Student: Which surface of the target does this binder cover? The target is aminoglycoside N(6')-acetyltransferase type 1 from Salinicoccus, and the binder is a 90-residue minibinder.

Target sequence: MIARVDRSNIQDFADLALKLWPDSTREELERDFDVYISSSNDAVFIARAEEGAVGFAHCSLRVDYVPGAESSPAGYLEGIFVENEHRRKGYARTLVDACEQWATDKGCSDFASDCLLDNHNSIEMHQHLGFTEVERTVSFYKKL

Starting binder sequence: LSGLSPGERRRRVHEVYREIVRALRRAAKYVRDEEGARRVAEQVYRLLLEVLPEDKARRLAERVYEVFAKRAKPGALRALEIEIERTIEQ

Tutor: It covers a helical stretch bearing the target's D32, V35 and Y36, plus nearby strands and loops that include W21, D42 and D64, mainly using its own helices 1 and 4. All the structures and binding changes here are computed, not measured.

Student: If K73->Q and A76->S were made in the binder, would you call the result stronger or weaker?

Tutor: Neither; predicted binding is comparable. Loop residue K73 rests on the target's W21 and hydrogen-bonds to S24, while Q73 both touches and hydrogen-bonds to W21. On helix 4, S76 turns a glancing contact with the target's D32 into a hydrogen bond. This brings no net advantage, so the start remains our reference, the best design so far.

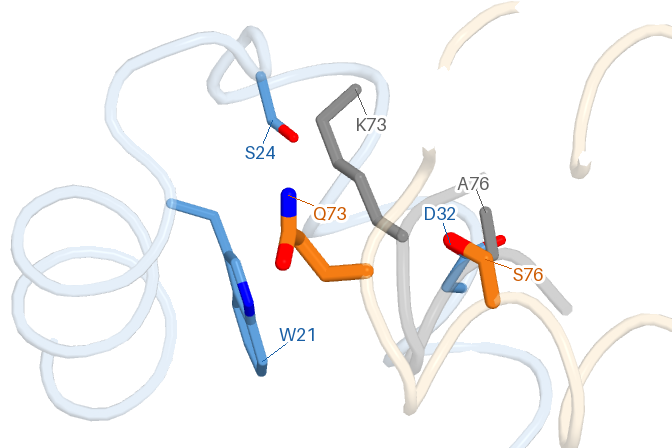
K73->Q and A76->S, with old side chains gray, new ones orange, and target residues W21, S24 and D32 blue. In every panel, a dashed line is a polar contact in that particular model; the discussion ignores those that don't recur across predictions.

Student: True or false: A79->E would boost affinity.

Tutor: False; predicted affinity drops sharply. A79 on helix 4 sits against the target's D32 and V35, and the variant has no reliable placement. Glutamate is probably too large here, and repelled by D32.

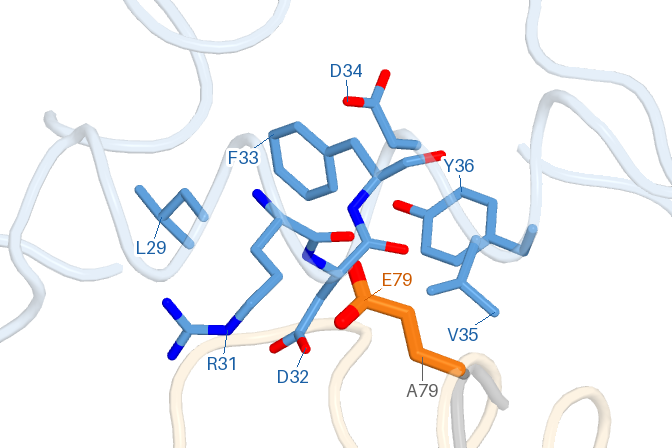
A79->E overlaid on the reference pose, near target D32, V35 and Y36.

Student: How does binding shift, if at all, with Y30->F and E35->L?

Tutor: It isn't expected to shift. Y30 on helix 1 touches the target's S139; F30 keeps that contact and adds T137, suggesting the hydroxyl is dispensable. E35 on helix 2 only grazes the target's K143, and L35 makes no lasting contact. Neither mutation is kept.

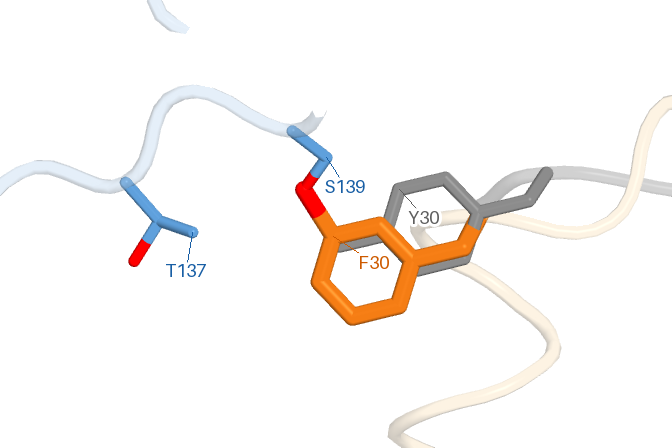
Y30->F beside target T137 and S139.

Student: Would R86->Q be preferred over the reference?

Tutor: No; neither is predicted to bind better. Arginine and glutamine both hydrogen-bond from helix 4 to the target's S38, so the charge seems unnecessary. The reference is unchanged.

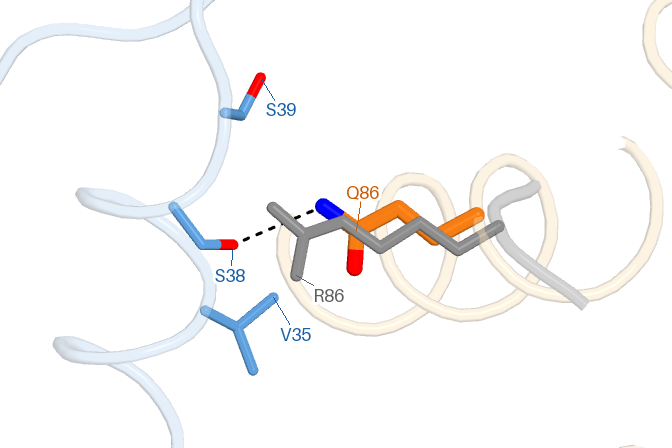
R86->Q beside target V35, S38 and S39.

Student: Should R78->Y and I82->Q go into affinity maturation?

Tutor: No; they severely undermine modelled binding. On helix 4, R78 lies against the target's Y36 and H58 and forms a salt bridge with D42, while I82 covers V35 and Y36. The variant finds no convincing fit. Losing either the charge pair or the hydrophobic packing could be responsible.

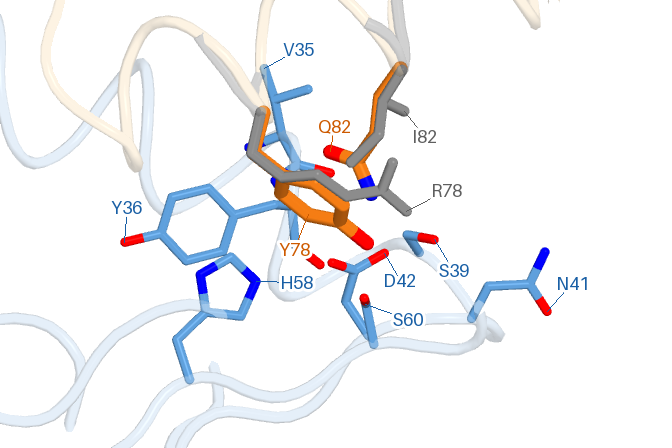
R78->Y and I82->Q overlaid on the reference pose, near target V35, Y36, D42 and H58.

Student: Would I82->T alone make a stronger or weaker binder?

Tutor: Much weaker, by prediction, with no dependable bound structure. Threonine is branched like isoleucine but smaller and polar, so it probably covers the target's V35 and Y36 poorly.

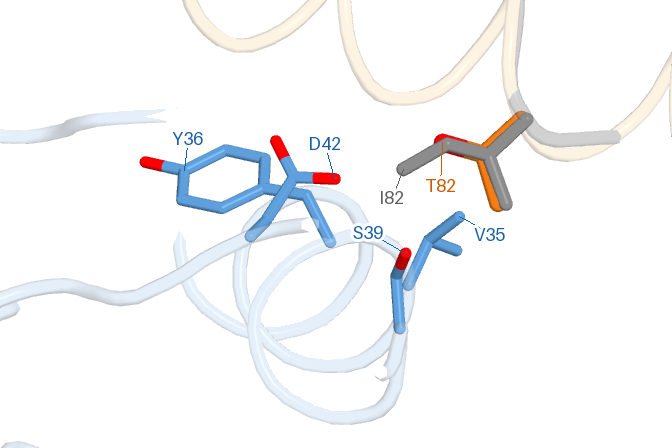
I82->T overlaid on the reference pose, near target V35 and Y36.

Student: True or false: E35->M, A76->E and R86->K together would boost affinity.

Tutor: False; computed affinity falls steeply. The original residues brush the target's K143 and D32 and hydrogen-bond to S38, respectively; the new contacts are uncertain. E76 might be repelled by D32, but this round cannot separate the mutations.

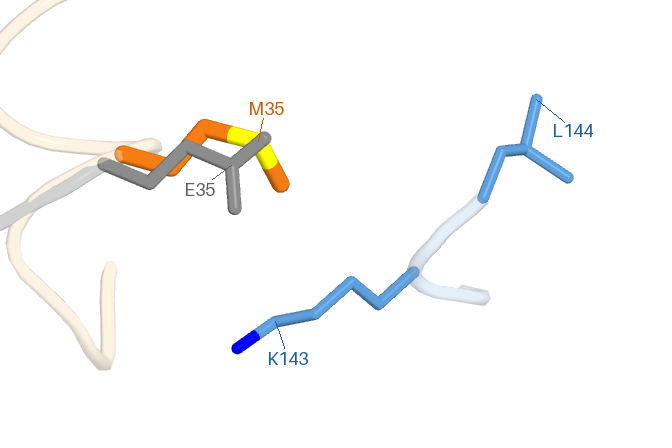
E35->M overlaid on the reference pose, near target K143 and L144.

Student: Can you tell me how binding shifts, if at all, with R22->P and R78->Q?

Tutor: It shifts far downward in the prediction, leaving no trustworthy pose. R22 hardly reaches the target's D64, but proline could distort helix 1. Neutral Q78 also cannot keep the salt bridge to the target's D42. Either or both may matter.

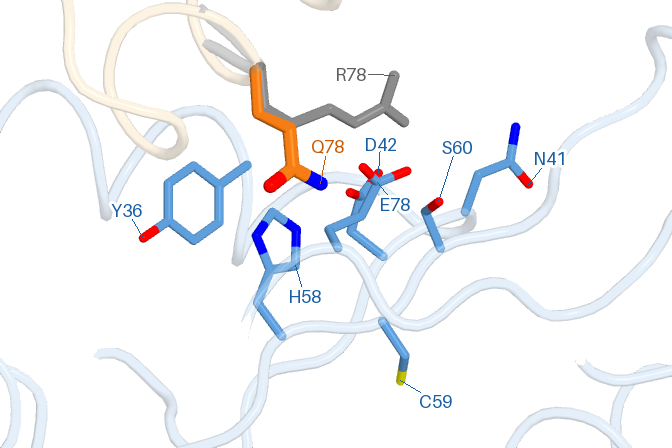
R78->Q overlaid on the reference pose, near target Y36, D42 and H58.

Student: Would I82->V be preferred for engaging the target?

Tutor: No, the reference is predicted to bind far better, and the variant's placement is unresolved. Valine is still hydrophobic and just one carbon smaller, which suggests that packing against the target's V35 and Y36 needs isoleucine's full reach.

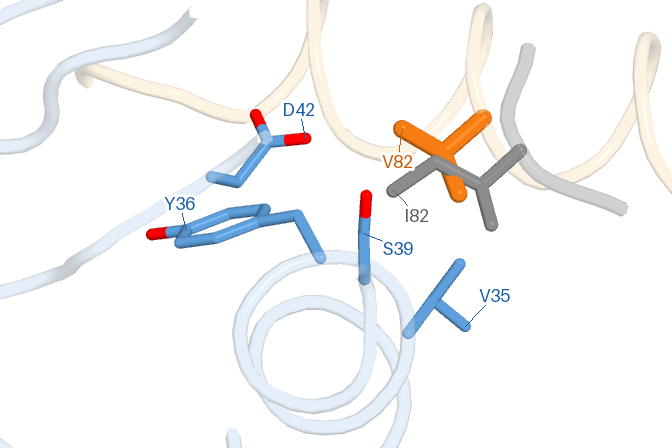
I82->V beside target V35, Y36, S39 and D42.

Student: Should G75->D and R86->L go into affinity maturation?

Tutor: No; they are expected to undermine binding badly. G75 on helix 4 skims the target's D32 and Y36, so aspartate there could face a like charge. Leucine's side chain also cannot hydrogen-bond to the target's S38. With the variant's fit uncertain, neither can be singled out.

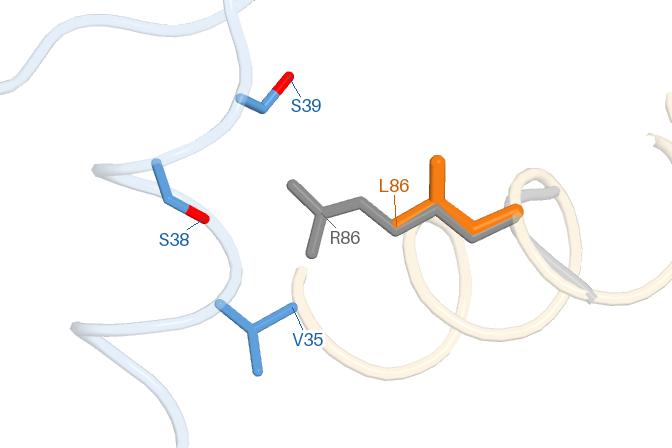
R86->L overlaid on the reference pose, near target V35, S38 and S39.

Student: If Y30->Q and I82->V were made, would the binder be stronger or weaker?

Tutor: Weaker, as modelled. The pair replaces the ring touching the target's S139 and shortens the side chain on V35 and Y36. The loss is milder than with I82->V alone, but without a reliable structure, contacts cannot explain why.

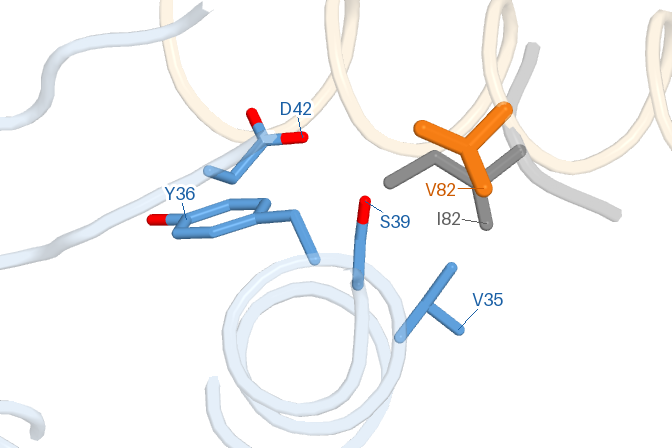
I82->V beside target V35, Y36, S39 and D42.

Student: True or false: R18->V with G75->R would boost affinity.

Tutor: True, predicted affinity goes up, and this becomes the reference. Where glycine offers almost nothing, R75 lies against the target's W21, L29 and F33, forms a salt bridge with D32, and hydrogen-bonds to S24 and, through its backbone, Y36. On helix 1, V18 trades a salt bridge with the target's D64 for packing against V63. The binder's Y17 and V21 gain contacts with that loop, while Y30 and K73 lose their packing. R75 looks the likelier contributor, though neither mutation is tested alone.

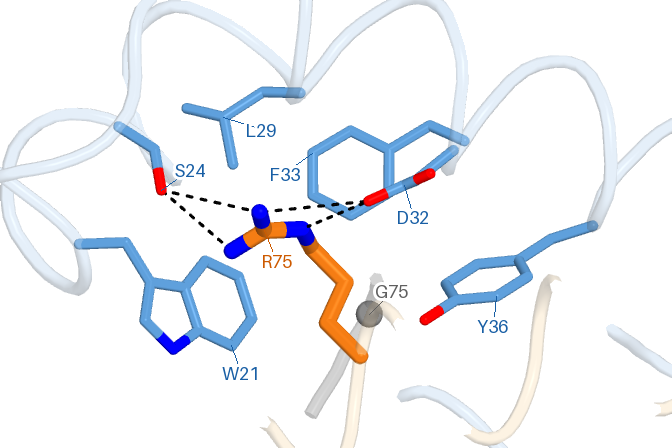
G75->R among target W21, S24, L29, D32, F33 and Y36.

Student: How does binding shift, if at all, with R78->N?

Tutor: Computed binding shifts steeply downward, and no clear pose emerges. Short, neutral asparagine presumably loses both arginine's salt bridge to the target's D42 and its reach across Y36 and H58.

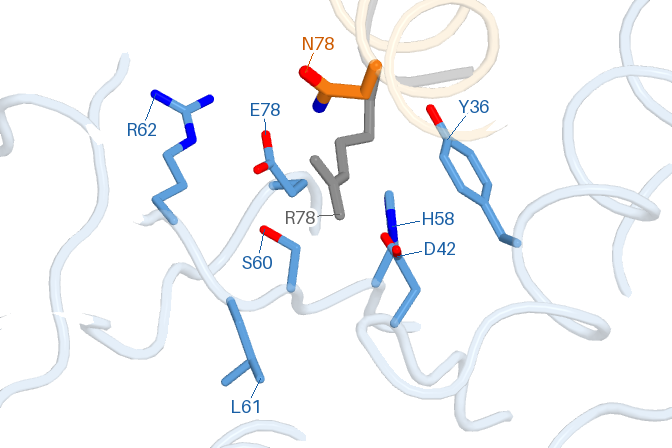
R78->N beside target Y36, D42 and H58.

Student: Would I82->N be preferred over the reference?

Tutor: No, the reference is expected to bind far better. Its I82 nestles among the target's V35, Y36, S39 and D42. The variant cannot be placed with confidence; asparagine is probably too polar and fills that space poorly.

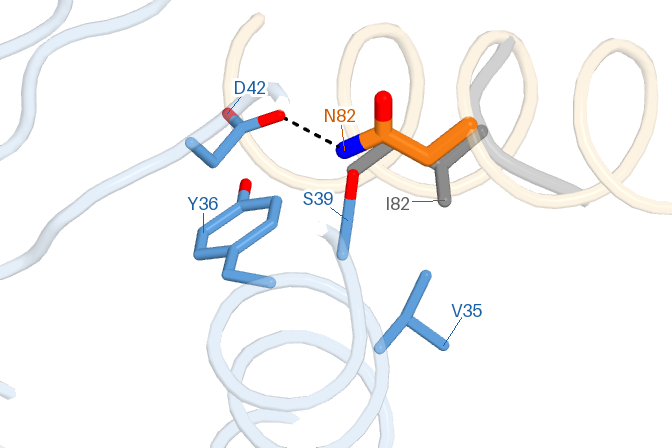
I82->N beside target V35, Y36, S39 and D42.

Student: Should V18->I, V21->L and E85->Q go into affinity maturation?

Tutor: Yes; they seem to boost predicted binding, and all three join the reference. The target partners stay the same: I18 touches V63, L21 touches D64, and Q85 on helix 4 hydrogen-bonds to N41. Larger side chains may fit the loop more snugly, and losing a negative charge may suit this acidic surface, but their separate effects are unknown.

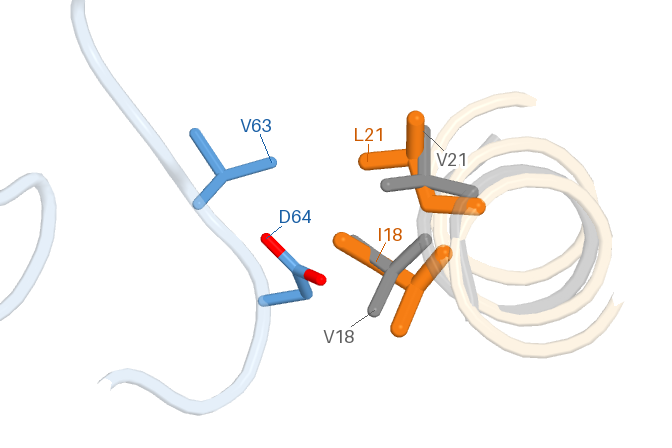
V18->I and V21->L beside target V63 and D64.

Student: If R86->Q were made in this reference, would you call the result stronger or weaker?

Tutor: Stronger, by prediction, so it is kept. Q86 retains the hydrogen bond to the target's S38 and adds one to that residue's backbone. In the starting design, the same mutation shows neither the added bond nor a gain, so its value seems to depend on the surrounding interface.

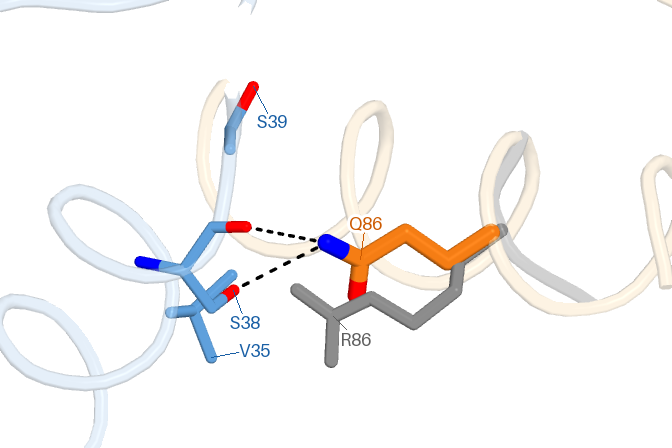
R86->Q beside target V35, S38 and S39.

Student: Which design ranks best overall?

Tutor: This last one, predicted to bind far better than the start, with a confidently modelled interface. It carries R18->I, V21->L, G75->R, E85->Q and R86->Q.

Final binder sequence: LSGLSPGERRRRVHEVYIEILRALRRAAKYVRDEEGARRVAEQVYRLLLEVLPEDKARRLAERVYEVFAKRAKPRALRALEIEIQQTIEQ

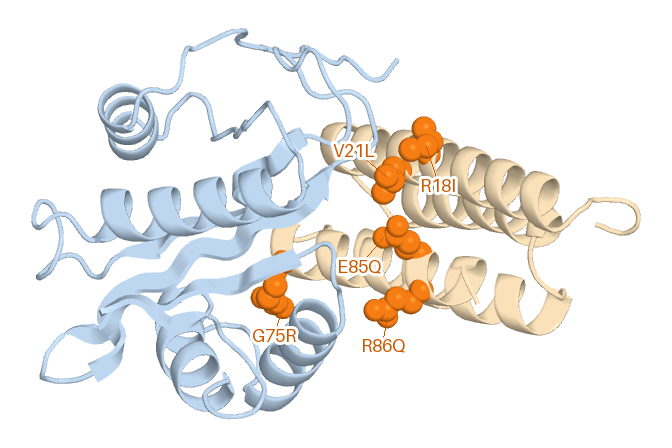
The final complex, with the target pale blue, the binder pale orange, and side chains that differ from the start as orange spheres.

Student: What does this target want from a binder?

Tutor: The predictions favor a helix 4 with arginine at 78 to pair with the target's D42, isoleucine at 82 to cover V35 and Y36, and a small alanine at 79. Arginine at 75 reaching the target's D32, hydrophobic residues at 18 and 21 against V63 and D64, and glutamine at 85 beside N41 are favored too, though only tested in combinations. In that setting, glutamine at 86 suits the target's S38. The predictions argue against replacing R78, putting a smaller or polar residue at 82, and placing acidic side chains near the target's D32, most clearly at binder position 79.